The target is an ABM domain-containing protein: MNEQISIVVITKPVNSDIKVVKEVIEKAVNSAFNEAGTLMYEWSINGDELHVIERYKDKEAVLAHIKNLASLVEELPKLGVTSKFYIYGEVGDEVKKLLEPRGAVFMSKIGGFIK

The starting antibody Fv (heavy chain H: and light chain L:, each numbered sequentially; unprefixed residues are the target's): VH: QVQLQESGPGLVKPSETLSLTCTVSGGSIIGFSDYLGWIRQPPGKGLEWIGSILNGGRTYYNPSLKSRVTISVDTSKNQFSLKMNSMTAADTAVYYCARIFFFFVLDDNRLAAIESMYWGQGTLVTVSS VL: QSALTQPPSVSGAPGQRVAISCTGSSAYIGEGGFVHWYQQLPRTAPKLLIYGNDFRPSGVPDRFSGSQSGTSASLVITGLQPEDEADYFCQSYDYDIDIRVFGTGTKVTVL

Folding the sequences together gives this model.
């Protein structure tokens, strides 16, 4: 059926300098752009609230994205502290085992479609 | 940059409770996935993890210390703290607070979380009569 | 007893290579875990040197490298410098039971 996975991550910035935030996001976007199964990767900001909205072809694409985060291990902490992250779709037990103890919220679909 | 600084008494009497505070500057400790931790090092000896707290309040403690330790967060003051009951001379150590990042890697087809620690400057606590 | 064991000391002359081993169970090294390395200069806090077995943070000289094989991890310092004289600790995490452990520590002496 629908195998696509969506993820929303909300971060409180630790660095008020927007130039630093934009530089880190640019690196993250460039890395994600090269991921074949990453369908959407959009960053937005409102005041001290930084959002990334992500969409993946399937759970394997989520794993591929996670693998690529290793290249950003020094950069992502500069953005701030993740305050919330929400996972929409079936990501598989291995991802759930890692993320649920760390506060990920796994949302159940109750309606809607993806064309 | 985020910085951490320990504060609290340098001297504690035997059987009393140690109370230490870690102040985070250059950023907020309000975050869902950030771990904040305490580590200690007796003089001339190795490092011992005491415990950690996820910024949703979930705590993880070293089993050997769990019965005497409480870690808590005060988000209004950008601080987290350590309380350790029933102090003895063996608890004399430098106490460090730390910010713990995690990120995921795929290594040999295993999905795993890597955690790394960034440390405060440390504060010596002596337990003496 | 510590879950991660290191030699108490190693030494070398400037320019030489030294290696520090870290051994433990498969819960911490290899199948179950990643090994991180911290350098502790005298009277200072530990500093992250290597993470995830073999990744080097920016700002750490490339003469430091890490590796893992079986239930053993290794930190190698090539081109040994006087400022490398310090204590070195490996560290790992067992996320099945949420326990973090440090190795016994190794003092590196530059002769």
């Amino acid at each position: 059926m629908n195998e696509q996975i969506s993820i929303v991550v909300i971060t409180k910035p630790v660095n008020s300098d927007i130039k630093v935030v934009k530089e880190v996001i640019e690196k993250a976007v460039n890395s994600a752009f090269n991921e074949a199964g990453t369908l959407m990767y959009e960053w937005s900001i409102n005041g001290d609230e930084l959002h990334v909205i992500e969409r993946y072809k399937d759970k394997e694409a989520v794993l591929a994205h996670i693998k690529n985060l290793a290249s950003l291990v020094e950069e992502l902490p500069k953005l701030g502290v993740t305050s919330k992250f929400y996972i929409y779709g079936e990501v598989g037990d291995e991802v759930k085992k890692l993320l649920e103890p760390r506060g990920a919220v796994f949302m159940s679909k109750i309606g809607g479609f993806i064309k | 940059q985020v910085q951490l600084q320990e504060s609290g008494p340098g001297l504690v009497k035997p059987s009393e409770t140690l109370s230490l505070t870690c102040t985070v500057s250059g950023g907020s400790i309000i975050g869902f996935s950030d771990y904040l931790g305490w580590i200690r090092q007796p003089p001339g000896k190795g490092l011992e993890w005491i415990g950690s707290i996820l910024n949703g309040g979930r705590t993880y403690y070293n089993p050997s210390l769990k019965s005497r330790v409480t870690i808590s967060v005060d988000t209004s003051k950008n601080q987290f703290s350590l309380k350790m009951n029933s102090m003895t001379a063996a608890d004399t150590a430098v106490y460090y607070c730390a910010r713990i990042f995690f990120f995921f890697v795929l290594d040999d087809n295993r999905l795993a979380a890597i955690e790394s620690m960034y440390w405060g400057q440390g504060t010596l606590v002596t337990v003496s009569s | 007893q510590s879950a991660l064991t290191q030699p108490p000391s190693v030494s070398g002359a400037p320019g030489q290579r030294v290696a520090i081993s870290c051994t433990g169970s498969s819960a911490y090294i290899g199948e179950g875990g990643f090994v991180h390395w911290y350098q502790q200069l005298p009277r200072t806090a530990p500093k992250l040197l290597i993470y995830g077995n073999d990744f080097r943070p920016s700002g750490v000289p490339d003469r430091f490298s890490g590796s893992q094989s079986g239930t053993s991890a290794s930190l190698v310092i090539t081109g040994l410098q006087p400022e490398d004289e310090a204590d070195y600790f490996c560290q790992s995490y067992d996320y099945d039971i949420d326990i973090r452990v440090f190795g016994t520590g190794t003092k590196v002496t530059v002769l």

All structures and binding effects here are computed predictions, not experimental findings.

The first mutant carries H:F32H, H:Y60L, H:F102Y and L:Y51W. The starting Fv has no reliable placement on the target, so the old residues' contacts are unknown. Predicted affinity is lower than the start's. The mutant is also unplaced, leaving the loss unexplained, and the start remains the running best.

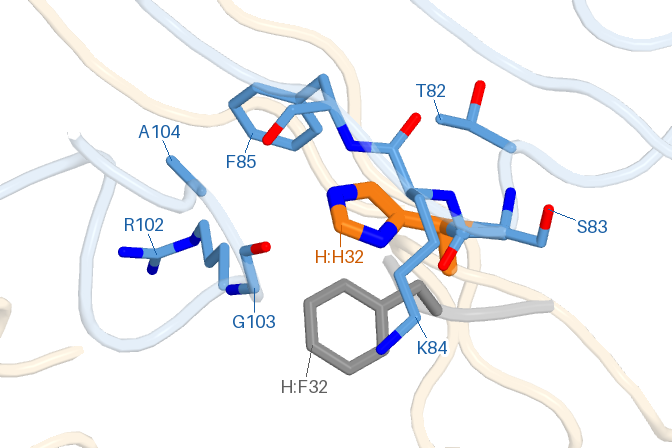
H:F32H near Thr82, Phe85 and Arg102, with the old side chain gray, the new one orange and target residues blue. In every panel, a dashed line is a polar contact in that particular model; a bond that most other predictions lack is treated as absent in the text.

The next replacements are L:P57F, L:Y93L and L:D96I, again with no known prior contacts. The predicted outcome is essentially no change in affinity. No dependable binding mode emerges, and they are dropped.

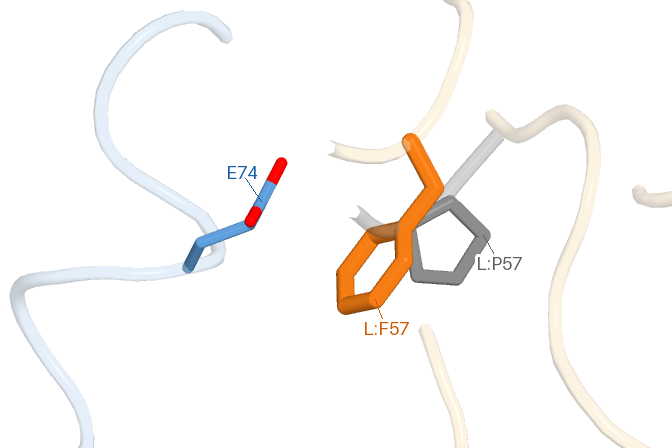
L:P57F beside Glu74.

The starting binder is changed by H:F32L, H:D34Y and H:F102W, at loop positions whose partners are unknown. Modelled binding shows no net effect. The complex is still uncertain, and the start is retained.

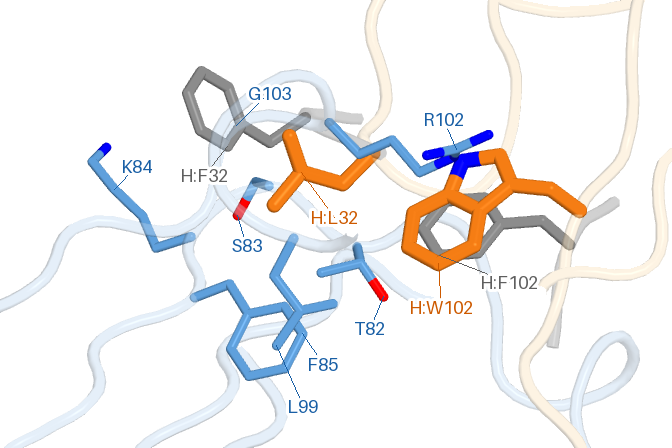
H:F32L and H:F102W with Thr82, Phe85, Leu99 and Arg102.

H:N55Y, H:F104L and L:G33N are made in the same unplaced Fv. They are expected to leave it binding more tightly, and this mutant becomes the running best. A defined complex appears: H:Leu104 lies against Ile66, Leu98 and Leu99, H:Tyr55 meets Val81, and L:Asn33 makes no lasting contact. Leucine plausibly suits that aliphatic patch, though no replacement is tested alone.

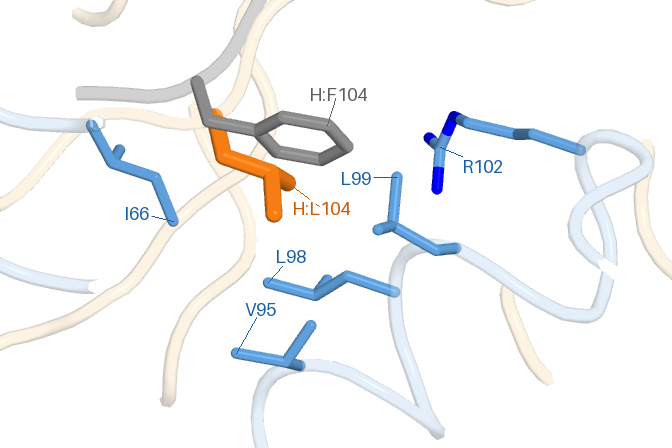
H:F104L among Ile66, Val95, Leu98 and Leu99.

The next mutant combines H:I30L, H:S33D, H:L54Y and H:R110K. Beforehand, H:Ile30 rests on Leu79 and Gly80, H:Ser33 grazes Thr82, H:Leu54 meets Arg102, and H:Arg110 has no steady partner. The replacements reduce predicted affinity and are discarded. The placement becomes unreliable again, so contacts cannot identify the cause.

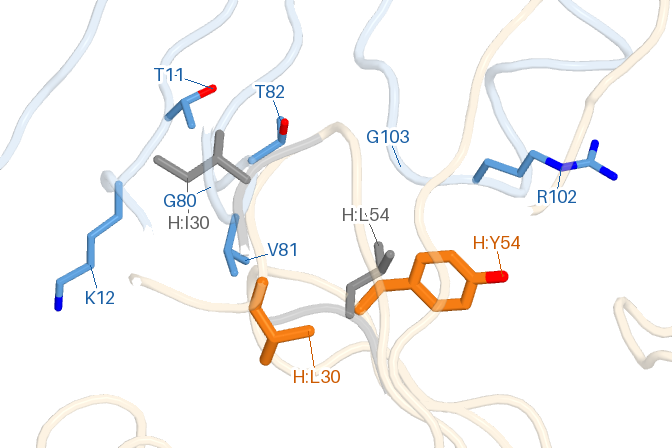
H:I30L and H:L54Y, overlaid on the earlier pose, with Gly80, Val81, Thr82 and Arg102.

H:F101Y, H:S116L, L:P57A and L:D98E follow. H:Phe101 sits on Pro77, H:Ser116 lacks a stable contact, and L:Pro57 and L:Asp98 brush Glu74 and Pro101, respectively. Computed affinity is higher than the running best's, and all four are carried forward. H:Tyr101 and L:Ala57 keep the old contacts, H:Leu116 reaches Val73, and L:Glu98 forms a salt bridge with Arg102. The pose shifts: H:Ser28 meets Val81, H:Phe32 meets Ala104, and H:Tyr55 hydrogen-bonds to the Ser83 backbone, while H:Gly31 loses its backbone bond to Thr82. Added hydrophobic contact and glutamate's longer reach may both contribute.

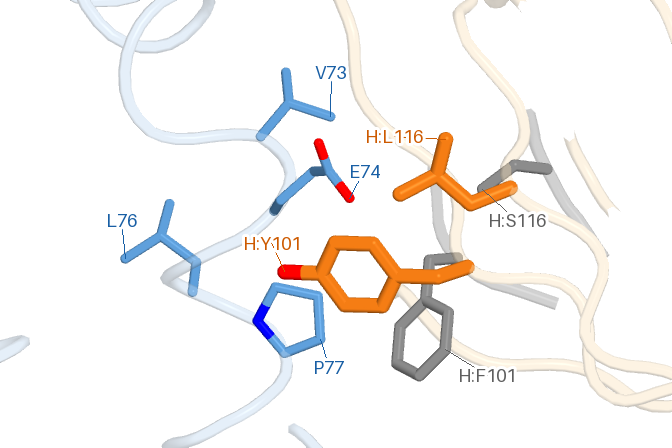
H:F101Y and H:S116L with Val73, Glu74 and Pro77.

Next come H:Y55W, H:F102D, H:L106I and L:S58R. H:Tyr55 contacts Ser83 and Gly103, H:Phe102 lies on Arg102, H:Leu106 touches Leu63 and Lys67, and L:Ser58 hydrogen-bonds to Glu74. The predicted outcome is a large loss of affinity, and the set is rejected. No trustworthy pose remains. Losing the aromatic cover on Arg102 or the serine's bonding to Glu74 could be responsible, but this is conjecture.

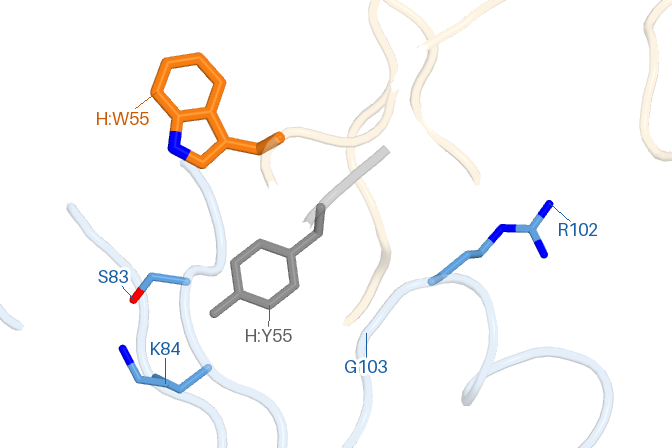
H:Y55W, overlaid on the earlier pose, with Ser83, Lys84, Arg102 and Gly103.

The binder is changed by H:F32S, H:L106M and L:Y95K. H:Phe32 contacts Thr82, Phe85, Leu99, Arg102 and Ala104; H:Leu106 meets Leu63 and Lys67; L:Tyr95 rests on Leu98. Predicted binding is about the same, so the running best stands. H:Ser32 retains only the backbone hydrogen bond to Thr82, H:Met106 meets Ile66 and Lys67, and L:Lys95 just grazes Leu98. H:Ser28 and H:Tyr55 also lose contacts, while H:Tyr35 gains Arg102. The ring of H:Phe32 appears dispensable, although compensation is possible.

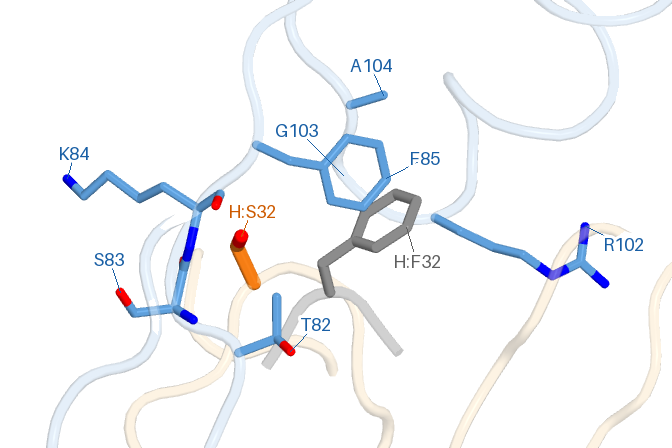
H:F32S with Thr82, Phe85, Arg102 and Ala104.

Another mutant carries H:L54E, H:L116R, L:Y93W and L:Y95I. H:Leu54 skims Pro101 and Arg102, H:Leu116 touches Val73, L:Tyr93 hydrogen-bonds to Arg102, and L:Tyr95 covers Leu98. The mutant is expected to bind about as tightly and is not kept. H:Arg116 forms a salt bridge with Glu74, and H:Arg99 bonds to the Pro77 backbone. However, H:Glu54 has no steady partner, L:Trp93 trades the hydrogen bond for packing, and L:Ile95 only brushes Leu98 and Arg102. Gains and losses may cancel.

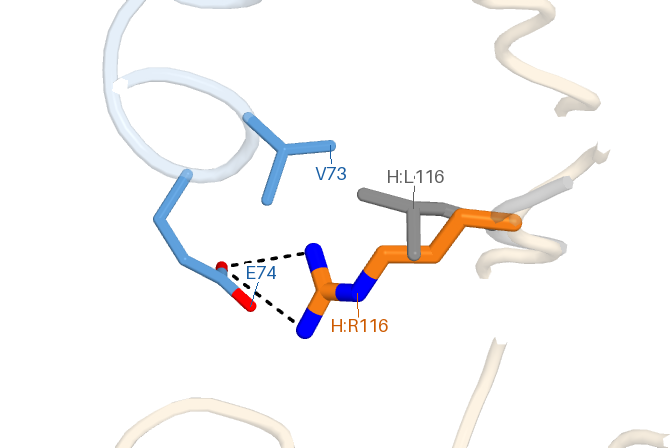
H:L116R beside Val73 and Glu74.

H:G31S, H:F102L and H:L104F are tried together. H:Gly31 lightly touches Val81 and Thr82, H:Phe102 lies on Arg102, and H:Leu104 meets Leu98 and Leu99. The replacements reduce modelled affinity and are dropped. H:Ser31 rests on Val81, H:Leu102 stays on Arg102, and H:Phe104 keeps Leu98 but exchanges Leu99 for Arg102. H:Tyr55 loses its Ser83 bond, although H:Tyr35 gains one to Arg102 and the like-charged L:Arg100 no longer crowds that arginine. The result fits a preference for H:Leu104 without isolating it.

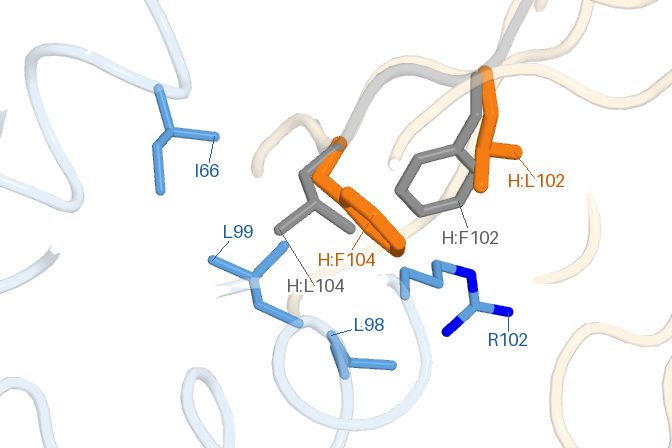
H:L104F and H:F102L with Ile66, Leu98, Leu99 and Arg102.

The next set is H:F32L, H:L106I and L:D54N. H:Phe32 spans Thr82, Phe85, Leu99, Arg102 and Ala104, H:Leu106 touches Leu63 and Lys67, and L:Asp54 has no stable contact. Predicted affinity is higher, making this the running best. H:Leu32 keeps the Thr82 backbone bond and lies along Thr82 to Phe85 and against Gly103. H:Ile106 adds Ile66, H:Tyr35 hydrogen-bonds to Arg102, and L:Asn54 remains unengaged. A closer aliphatic fit may explain the gain. Both heavy-chain replacements appeared in earlier discarded mutants, so context probably matters.

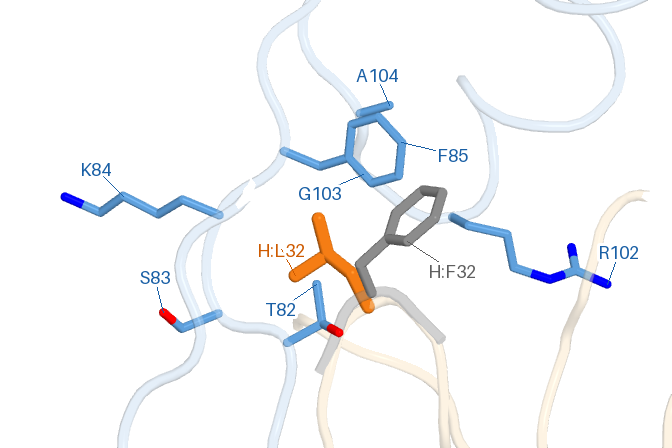
H:F32L with Thr82, Ser83, Lys84, Phe85 and Gly103.

H:S28P, H:Y35S, H:L54Y and L:F55K follow. H:Ser28 touches Pro13 and Val81, H:Tyr35 and H:Leu54 engage Arg102, and L:Phe55 sits on Ala70. The predicted outcome is no appreciable change in affinity, and none is kept. H:Pro28 meets Lys12 and Val81, H:Tyr54 stays on Arg102, and H:Ser35 and L:Lys55 disengage. A new hydrogen bond from H:Ser33 to Thr82 may help offset the losses.

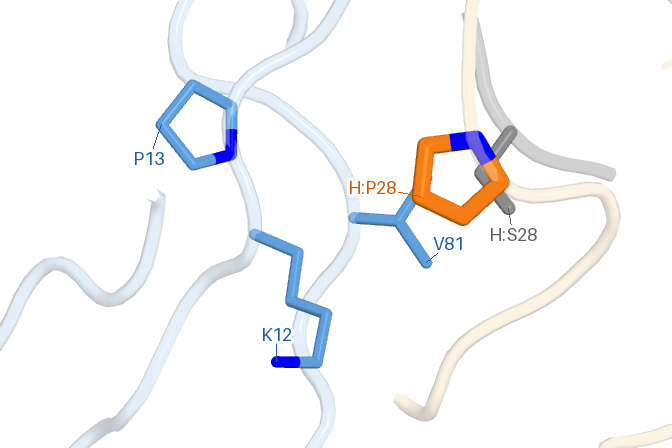
H:S28P with Lys12, Pro13 and Val81.

The binder is changed by H:A113L, L:Y28F and L:Y95I. H:Ala113 grazes Leu98, L:Tyr95 rests on it, and L:Tyr28 has no steady partner. Modelled binding is impaired, so the running best is unchanged. H:Leu113 reaches Arg102, L:Ile95 keeps Leu98, and L:Phe28 stays unengaged. H:Val2 gains Val14 and H:Ser33 bonds to Thr82. These contacts do not explain the decline.

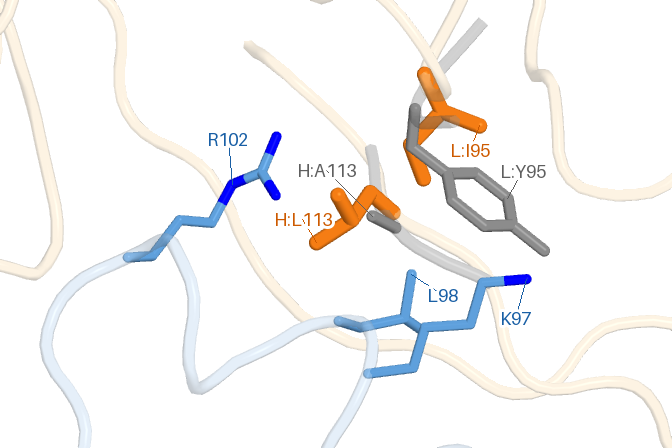
L:Y95I and H:A113L with Lys97, Leu98 and Arg102.

Another mutant combines H:D34V, H:F103I and L:D96H. H:Asp34 brushes Val81 and Thr82, H:Phe103 covers Val73 and Pro77, and L:Asp96 forms a salt bridge with Lys97. The replacements reduce predicted affinity and are discarded. H:Ile103 loses Pro77, L:His96 hardly reaches Lys97, and the bridge from H:Glu115 to Arg102 disappears. These losses probably outweigh the new contacts of H:Val34 with Val81, H:Ser33 with the Thr82 backbone, and H:Leu116 with Glu74.

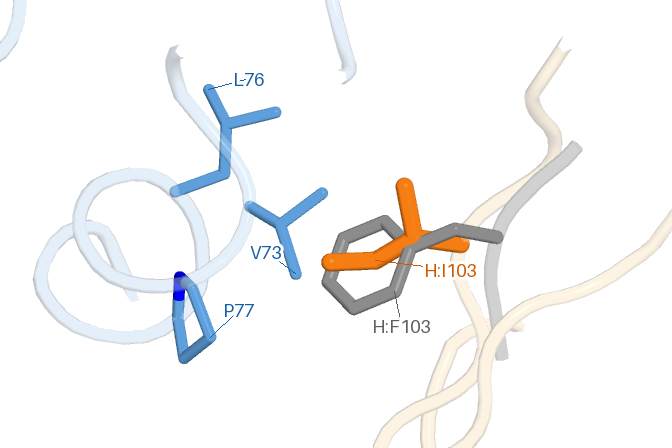
H:F103I with Val73, Leu76 and Pro77.

The overall best design carries H:F32L, H:N55Y, H:F101Y, H:F104L, H:L106I, H:S116L, L:G33N, L:D54N, L:P57A and L:D98E. It is predicted to bind far better than the start, with moderate confidence in the modelled interface.

Its sequence: VH: QVQLQESGPGLVKPSETLSLTCTVSGGSIIGLSDYLGWIRQPPGKGLEWIGSILYGGRTYYNPSLKSRVTISVDTSKNQFSLKMNSMTAADTAVYYCARIYFFLVIDDNRLAAIELMYWGQGTLVTVSS VL: QSALTQPPSVSGAPGQRVAISCTGSSAYIGEGNFVHWYQQLPRTAPKLLIYGNNFRASGVPDRFSGSQSGTSASLVITGLQPEDEADYFCQSYDYDIEIRVFGTGTKVTVL

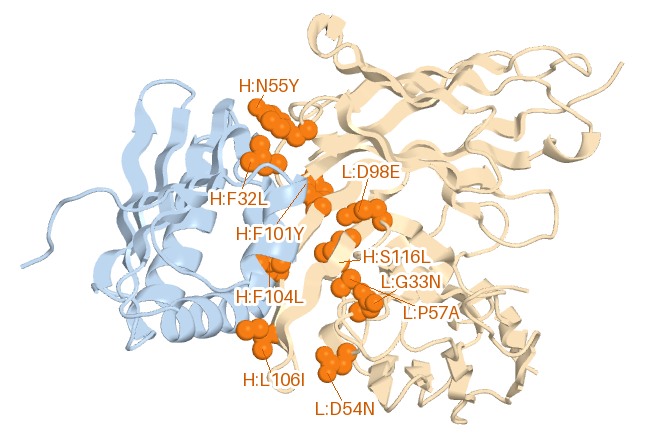
The final complex, with the target pale blue, the binder pale orange and side chains that differ from the start as orange spheres.

Against this target, the predictions favor a hydrophobic CDR-H3 laid over the helices. Aliphatic H:Leu104, H:Ile106 and H:Leu111 cover the patch around Leu63, Ile66 and Leu98, while aromatic H:Tyr101 and H:Phe103 cover the Val73 and Pro77 surface. H:Leu32 adds aliphatic packing and a backbone bond along the Thr82 strand.

They also favor surrounding Arg102 with aromatics (H:Tyr35, H:Phe102, L:Tyr93) and acids (H:Glu115, L:Glu98), and pairing Lys97 with L:Asp96. They argue against restoring H:Phe104, removing the rings of H:Phe102 or H:Phe103, giving up those salt bridges, or assuming that extra contacts always help. Because every mutant combines several replacements, each of these preferences remains an inference.